# Mutating a minibinder against a thioredoxin-like protein

Our target is a thioredoxin-like fold domain-containing protein from Gammaproteobacteria.

Here is its sequence: MHAITPLFLAMGWLAAGLLLPGPAAAAETISLSQKPDVVLEHQRMPGNARAQAERRGVIRSVPHLFVYHQDERHSPAFYMNGYRRGFDRQLEMVLGDFRIQRSMAPLQRLLDNAADNNGQTLTPGDLPRRRVVFVLYRSIDCAECDQVTAALDEWLGQRPVFEIVRIEVSVDVELP

And here is the starting binder: MTEKEVKKLMKKIEKASKKLSKQNQKTIKKILKKIAKYPLPERAEYAEALMDFVESLAEDGIDVELVDDDN

Co-folded model of the target and the binder:
């Protein structure tokens, strides 16, 4: 047990602050996996209930993109089911002067449904302190997910001043 | 875009919004009022983004609310 918590915090904070990452959105991606029971819940739903469940954070189909202001994590500022050409203009609007709340899952709910490589469930407080959180649901062989990723990379590359956390949630879960 | 073209687009947006929920119609009207206060280059860009937004709301039916309030 190390009793150097103040020193580690100071070094870690100063290093992170001095390293002030540029717009390295792609380099700071948090990788999570959807929990198997969430995937099973989605698979068992009748088709007419799936869209509602997806809006509540029960996600299996891909891509889905949720975007939150970190100071308003109870509802997303932006949501996209599937790739929509031109979504970057909508992001510009809602992440700028026209802040929107949507009647959809809070960020906590999305994180509760997922786990990291160690099986740990993150809370919003575990995330790096940034202004905006992107949560992209994807699978490994998903051309449409690649379209979303490419568009986000291009848009973020043009806007280095945004402070973001990028989360990818894999729906490629191993079922028992 | 000219002033005249932006005005036409903003009227088109309001017309398109009438097929949305009452909550979304109210939200779109508030956004249109805010857009009208911007200078022309920004006003045109916001109007185009708002038209795309109205189309997406028509497809997904999710209710939205504007957080920033000048009223």
């Amino acid at each position: 047990m190390h009793a150097i918590t103040p020193l580690f915090l100071a070094m870690g904070w100063l290093a992170a602050g001095l390293l002030l990452p540029g717009p390295a959105a792609a380099a700071e991606t948090i990788s999570l996996s959807q929990k198997p029971d969430v995937v099973l819940e989605h698979q068992r739903m009748p088709g007419n209930a799936r869209a509602q469940a997806e809006r509540r954070g029960v996600i299996r189909s891909v891509p889905h993109l949720f975007v939150y202001h970190q100071d308003e994590r109870h509802s997303p500022a932006f949501y996209m089911n599937g790739y929509r050409r031109g979504f970057d203009r909508q992001l510009e609007m809602v992440l700028g002067d026209f802040r929107i709340q949507r009647s959809m899952a809070p960020l906590q709910r999305l994180l509760d449904n997922a786990a990291d490589n160690n099986g740990q469930t993150l809370t919003p407080g575990d995330l790096p302190r940034r202004r905006v959180v992107f949560v992209l649901y994807r699978s490994i062989d998903c051309a449409e997910c690649d379209q979303v990723t490419a568009a986000l990379d291009e848009w973020l590359g043009q806007r280095p001043v945004f402070e973001i956390v990028r989360i990818e949630v894999s729906v490629d879960v191993e079922l028992p | 875009m000219t002033e005249k073209e932006v005005k036409k687009l903003m009227k088109k947006i309001e017309k398109a919004s009438k097929k949305l929920s009452k909550q979304n119609q109210k939200t779109i009207k508030k956004i249109l009022k805010k857009i009208a206060k911007y200078p022309l280059p920004e006003r045109a860009e916001y109007a185009e983004a708002l038209m795309d937004f109205v189309e997406s709301l028509a497809e997904d039916g999710i209710d939205v609310e504007l957080v920033d309030d000048d009223n």

Every structure and outcome we discuss is computed, and none has been measured in a lab.

## S56W and V67I

Together, S56W and V67I are predicted to make a tighter binder than the starting design. The small serine on the binder's third helix only grazes target R84 and Q90. Tryptophan rests against both and reaches target F78, M80 and F87, plausibly covering a hydrophobic patch. Binder I67 keeps valine's backbone hydrogen bond to target R99 and adds contact with I100. We can't divide the credit, and both mutations go forward.

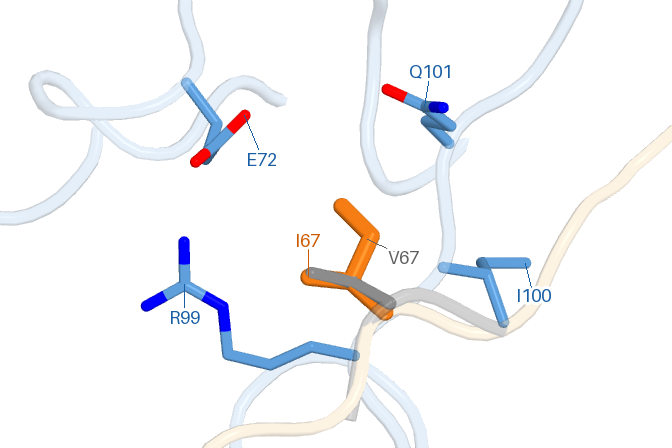
V67I, with the old side chain gray, the new one orange, and target E72, R99, I100 and Q101 blue. Each close-up shows one of several predicted models, with close polar atoms joined by dashes; the discussion ignores those that don't recur across predictions.

## I31Q and D63A

With I31Q and D63A, predicted binding appears greatly diminished against the best design so far. Beforehand, I31 on the second helix leans on target F98, and the backbone of binder D63 pairs with target S103. The mutant can't be placed reliably, so we can only suspect that polar glutamine suits that aromatic neighbor poorly. We keep neither.

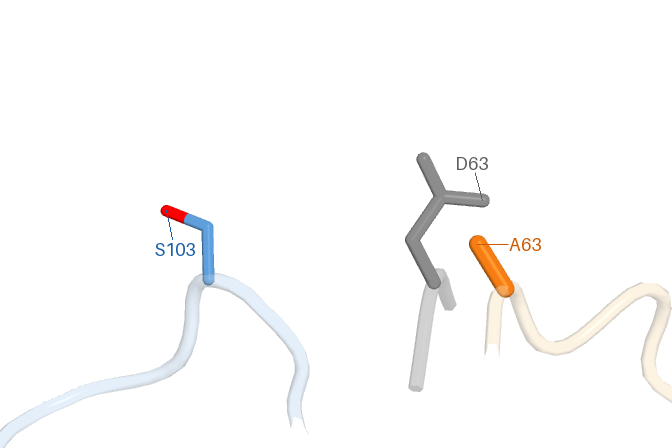
D63A beside target S103.

## E48W and D60V

In the model, E48W and D60V strongly disfavor complex formation, and we drop them. Both remove acids from the third helix. Position 48 loses its salt bridge to target R89, and position 60 its backbone hydrogen bond to target R55, though each still touches its arginine. Binder W56 also slips off target F78, F87 and Q90. Any of these losses could matter.

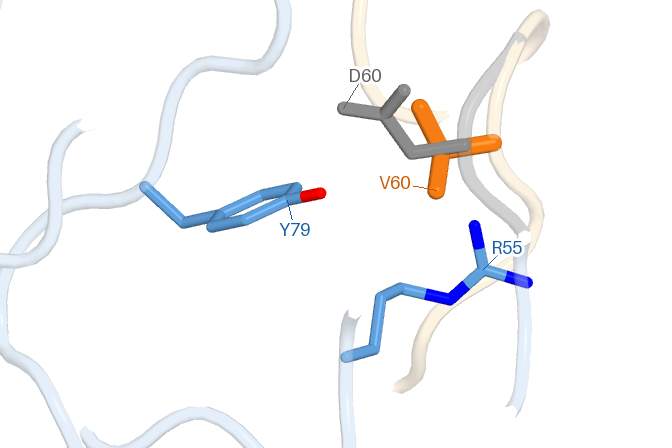
D60V with target R55 and Y79.

## K34H and E48L

K34H with E48L is worth a look, because it hardly moves predicted binding. Histidine stays against target F98 but lacks lysine's hydrogen bond to the backbone of target D97. Leucine touches target R89 without the salt bridge. Those links may be dispensable, or offset as binder Y46 bonds to target D97 and binder A49 meets target M93. The best design so far stands.

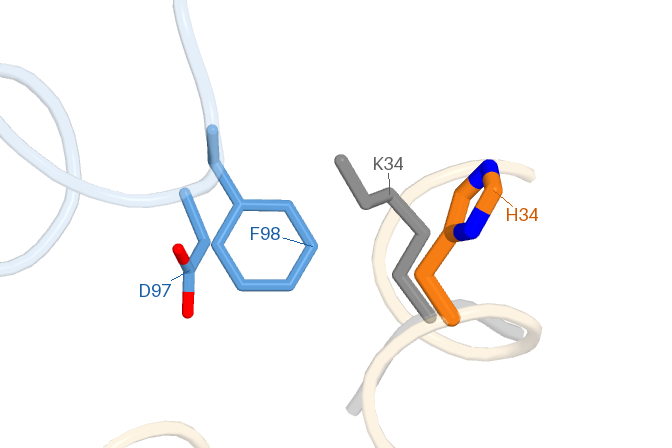
K34H near target D97 and F98.

## Y38I and D60Y

So, the Y38I and D60Y mutant versus the best design so far: the mutant is predicted to bind far more weakly. At loop position 38, isoleucine keeps contact with target F98 but gives up D97, hydrogen bond included. Binder Y60 retains the backbone bond to target R55 and reaches Y79 and N81, while binder I62 loses target Y79. The new contacts apparently don't repay the losses, and neither mutation stays.

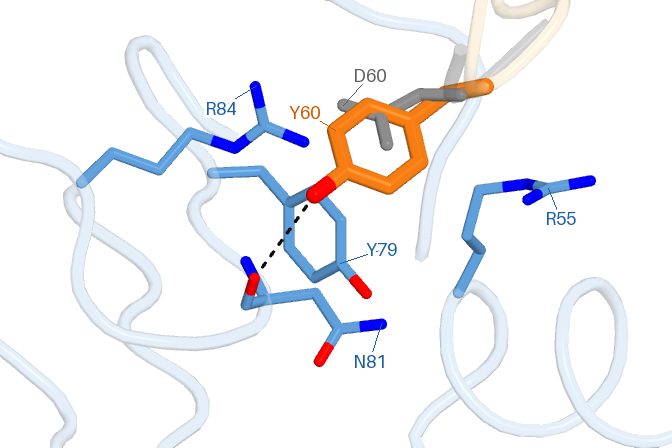
D60Y among target R55, Y79, N81 and R84.

## Y38K and I67V

With Y38K and I67V, modelled engagement of the target persists essentially unchanged. Lysine trades tyrosine's packing and hydrogen bond for a salt bridge to target D97, which binder Y46 now also bonds, although binder E42 brings a like charge close. Valine makes the same contacts as isoleucine here, hinting that S56W drove our earlier gain. We leave this pair behind.

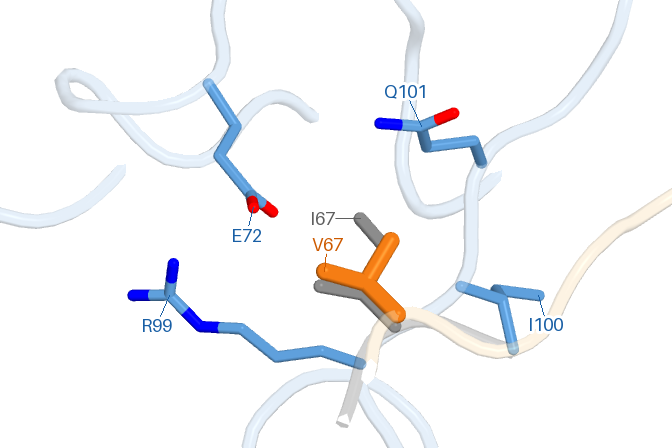
I67V with target E72, R99, I100 and Q101.

## D52T and D60Y

D52T and D60Y are expected to make a looser binder than the best design so far. Threonine settles against target Q90, which aspartate only brushed. Tyrosine again keeps the backbone bond to target R55 and adds contacts with Y79, N81 and R84. These gains don't explain the decline; perhaps the lost negative charges matter near the target's arginines. Both are set aside.

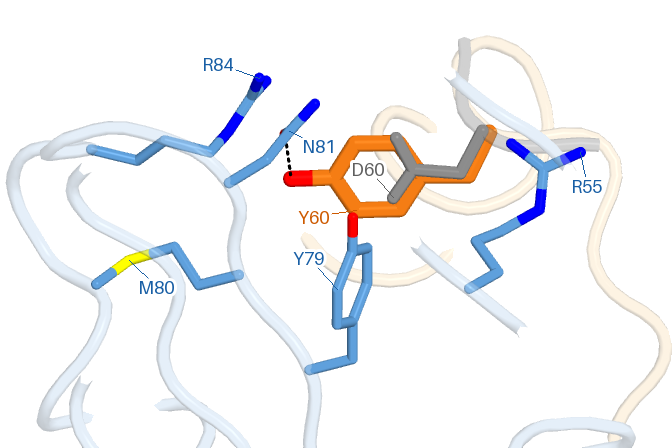
D60Y alongside target R55, Y79, M80, N81 and R84.

## D60T and E65R

In the presence of D60T and E65R, computed binding appears diminished, so neither is retained. Both positions keep their backbone bonds, 60 to target R55 and 65, on the binder's strand, to target Q101. Binder D52 gains a salt bridge to target R89, but binder W56 leaves target F78, R84 and F87 for R102. That shift may be the cost.

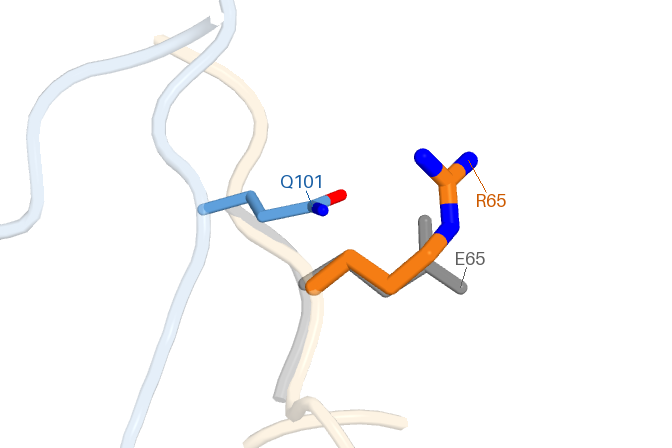
E65R beside target Q101.

## E59G and D60I

E59G and D60I are predicted to disfavor complex formation heavily. Glycine forfeits the salt bridge to target R84 and may loosen the third helix. Isoleucine lies against target R55 and Y79 without the former backbone bond, and binder W56 again leaves target F78, F87 and Q90. We discard the pair.

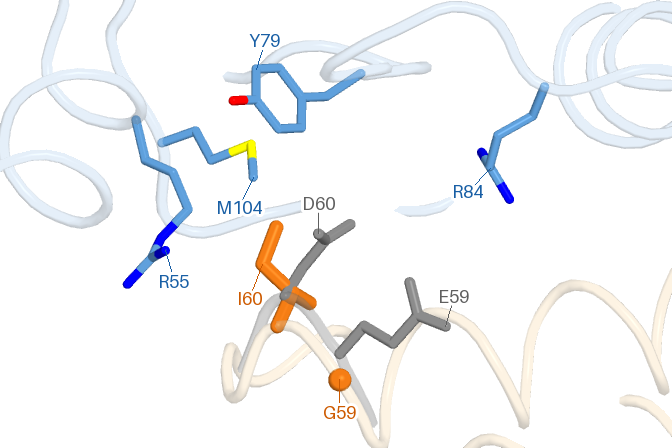
E59G and D60I with target R55, Y79, R84 and M104.

## V64H and E65K

V64H with E65K deserves a look, because it severely impairs predicted binding. Valine sat against target I100 and R102, whereas histidine lies by target Y79 and M104. The backbone at binder position 65 switches partners from target Q101 to S103, and binder D60 loses its bond to target R55. The strand seems to slide out of register, perhaps because histidine fits valine's site poorly. Neither goes forward.

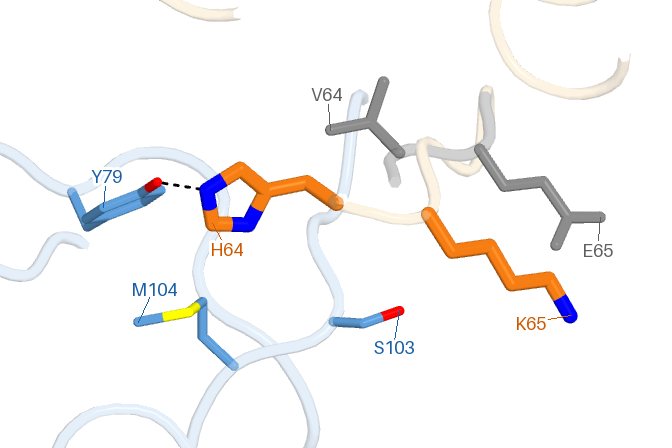
V64H and E65K with target Y79, S103 and M104, the old binder overlaid on the new pose.

## I31T and D52S

So, I31T and D52S versus the best design so far: the mutant binds much more weakly in the model. Serine skims target Q90 as aspartate did, and threonine still meets target F98. But the binder shifts, and its K34 and I35 both lose F98. As with glutamine, a polar residue at 31 may undermine this hydrophobic cluster. We drop both.

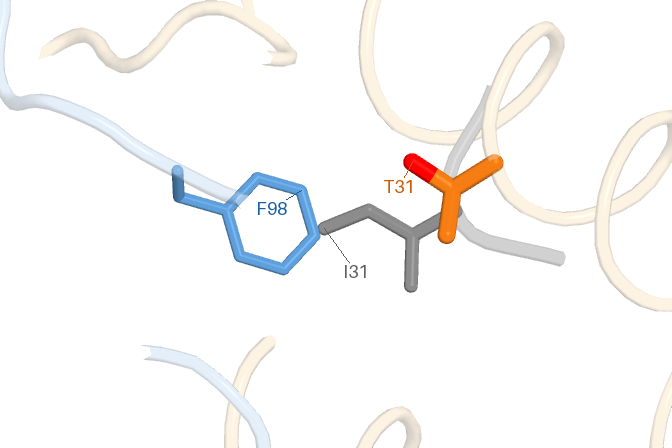
I31T against target F98.

## Y38F and F53L

With Y38F and F53L, predicted engagement of the target intensifies. Phenylalanine keeps a ring against target D97 and F98, while the hydrogen bond to D97 passes to binder Y46. On the third helix, leucine holds target Q90 and M93 but lets go of I100, and binder A49 gains target M93. The smaller side chain may help the helix settle, though neither mutation is tested alone. Both join the best design so far.

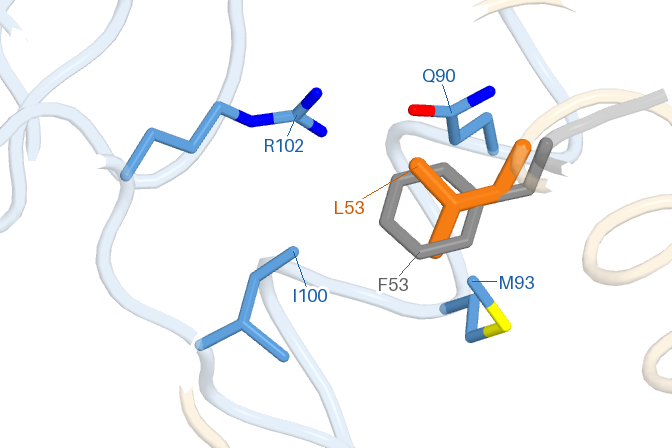
F53L among target Q90, M93, I100 and R102.

## E45L and A49E

E45L and A49E are predicted to make a looser binder than the best design so far. Position 45 loses its faint contact with target R89. Glutamate at 49 keeps alanine's partners, target R89 and M93, and adds a backbone bond to Q90. However, binder Y46 loses target M93 and binder L53 loses target Q90, suggesting that the longer side chain crowds this helix face. We keep neither.

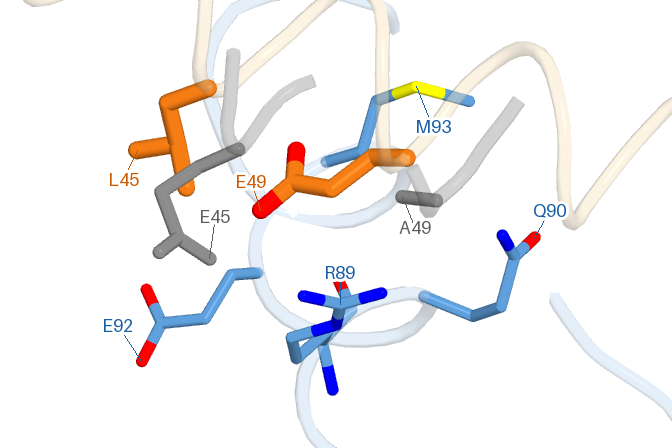
E45L and A49E with target R89, Q90, E92 and M93.

## E45K and E65R

In the presence of E45K and E65R, modelled binding appears enhanced. Where glutamate hardly reached target R89, lysine lies against target E92, a plausible charge match, though no salt bridge is seen. Arginine simply preserves the backbone pairing with target Q101. E65R also appeared in a losing pair, so its own contribution is unclear. We carry both forward.

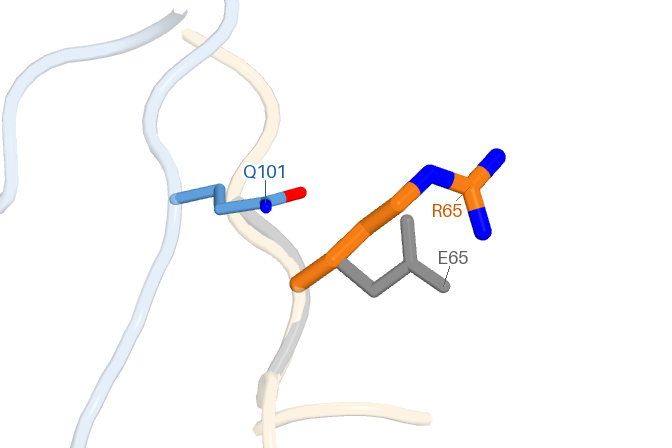
E65R next to target Q101.

## K8E and D63E

K8E and D63E are expected to leave complex formation about the same. Position 8, on the first helix, has no lasting target contact with either side chain. Binder E63 loses one hydrogen bond to target S103 but keeps the backbone pairing, which may be what counts. Neither is adopted.

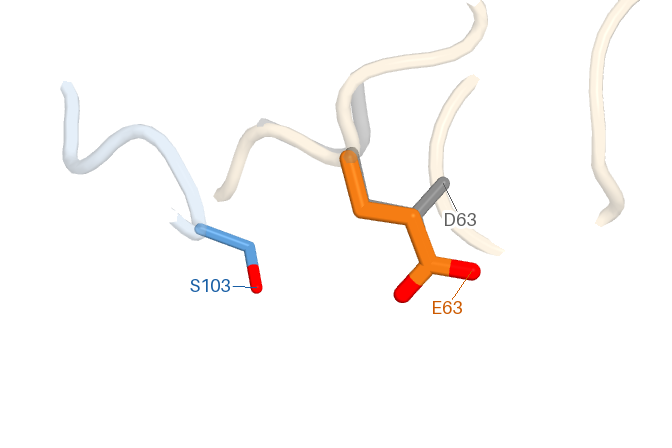
D63E beside target S103.

## The final design and what this target wants

The overall best design carries Y38F, E45K, F53L, S56W, E65R and V67I. Its interface is confidently modelled, and it is predicted to bind far better than the starting design.

Here is its sequence: MTEKEVKKLMKKIEKASKKLSKQNQKTIKKILKKIAKFPLPERAKYAEALMDLVEWLAEDGIDVRLIDDDN

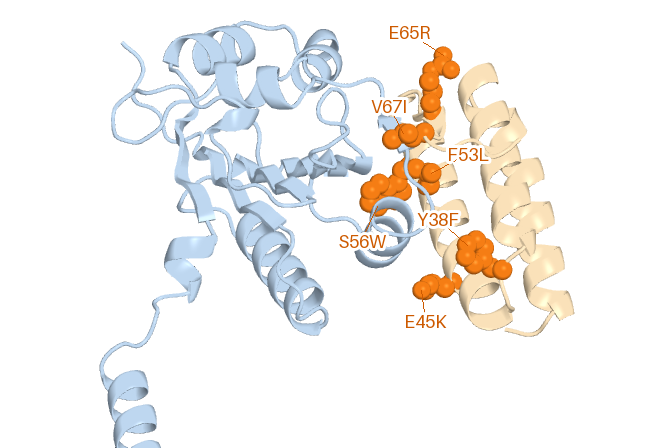
The final complex, with the target pale blue, the binder pale orange and the mutated side chains as orange spheres.

The predictions favor hydrophobic side chains around target F98, supplied by binder I31, I35, F38 and L66, with binder Y46 bonding to target D97. Along the third helix, they favor tryptophan at 56 over target F78, M80 and F87, and a small residue at 49 with leucine at 53 against target M93. They also favor complementary charges: binder K45 near target E92, and binder acids at 52, 59 and 60 near target R89, R84 and R55. The binder's backbone at 63, 65 and 67 should pair with target S103, Q101 and R99, supported by compact hydrophobic residues at 62 and 64.

Because the mutations come in pairs, the warnings are inferences. Still, the predictions argue against polar residues at 31, extra bulk at 49 or 64, and replacing binder D60, since every mutant that does so fares worse, even when it adds contacts.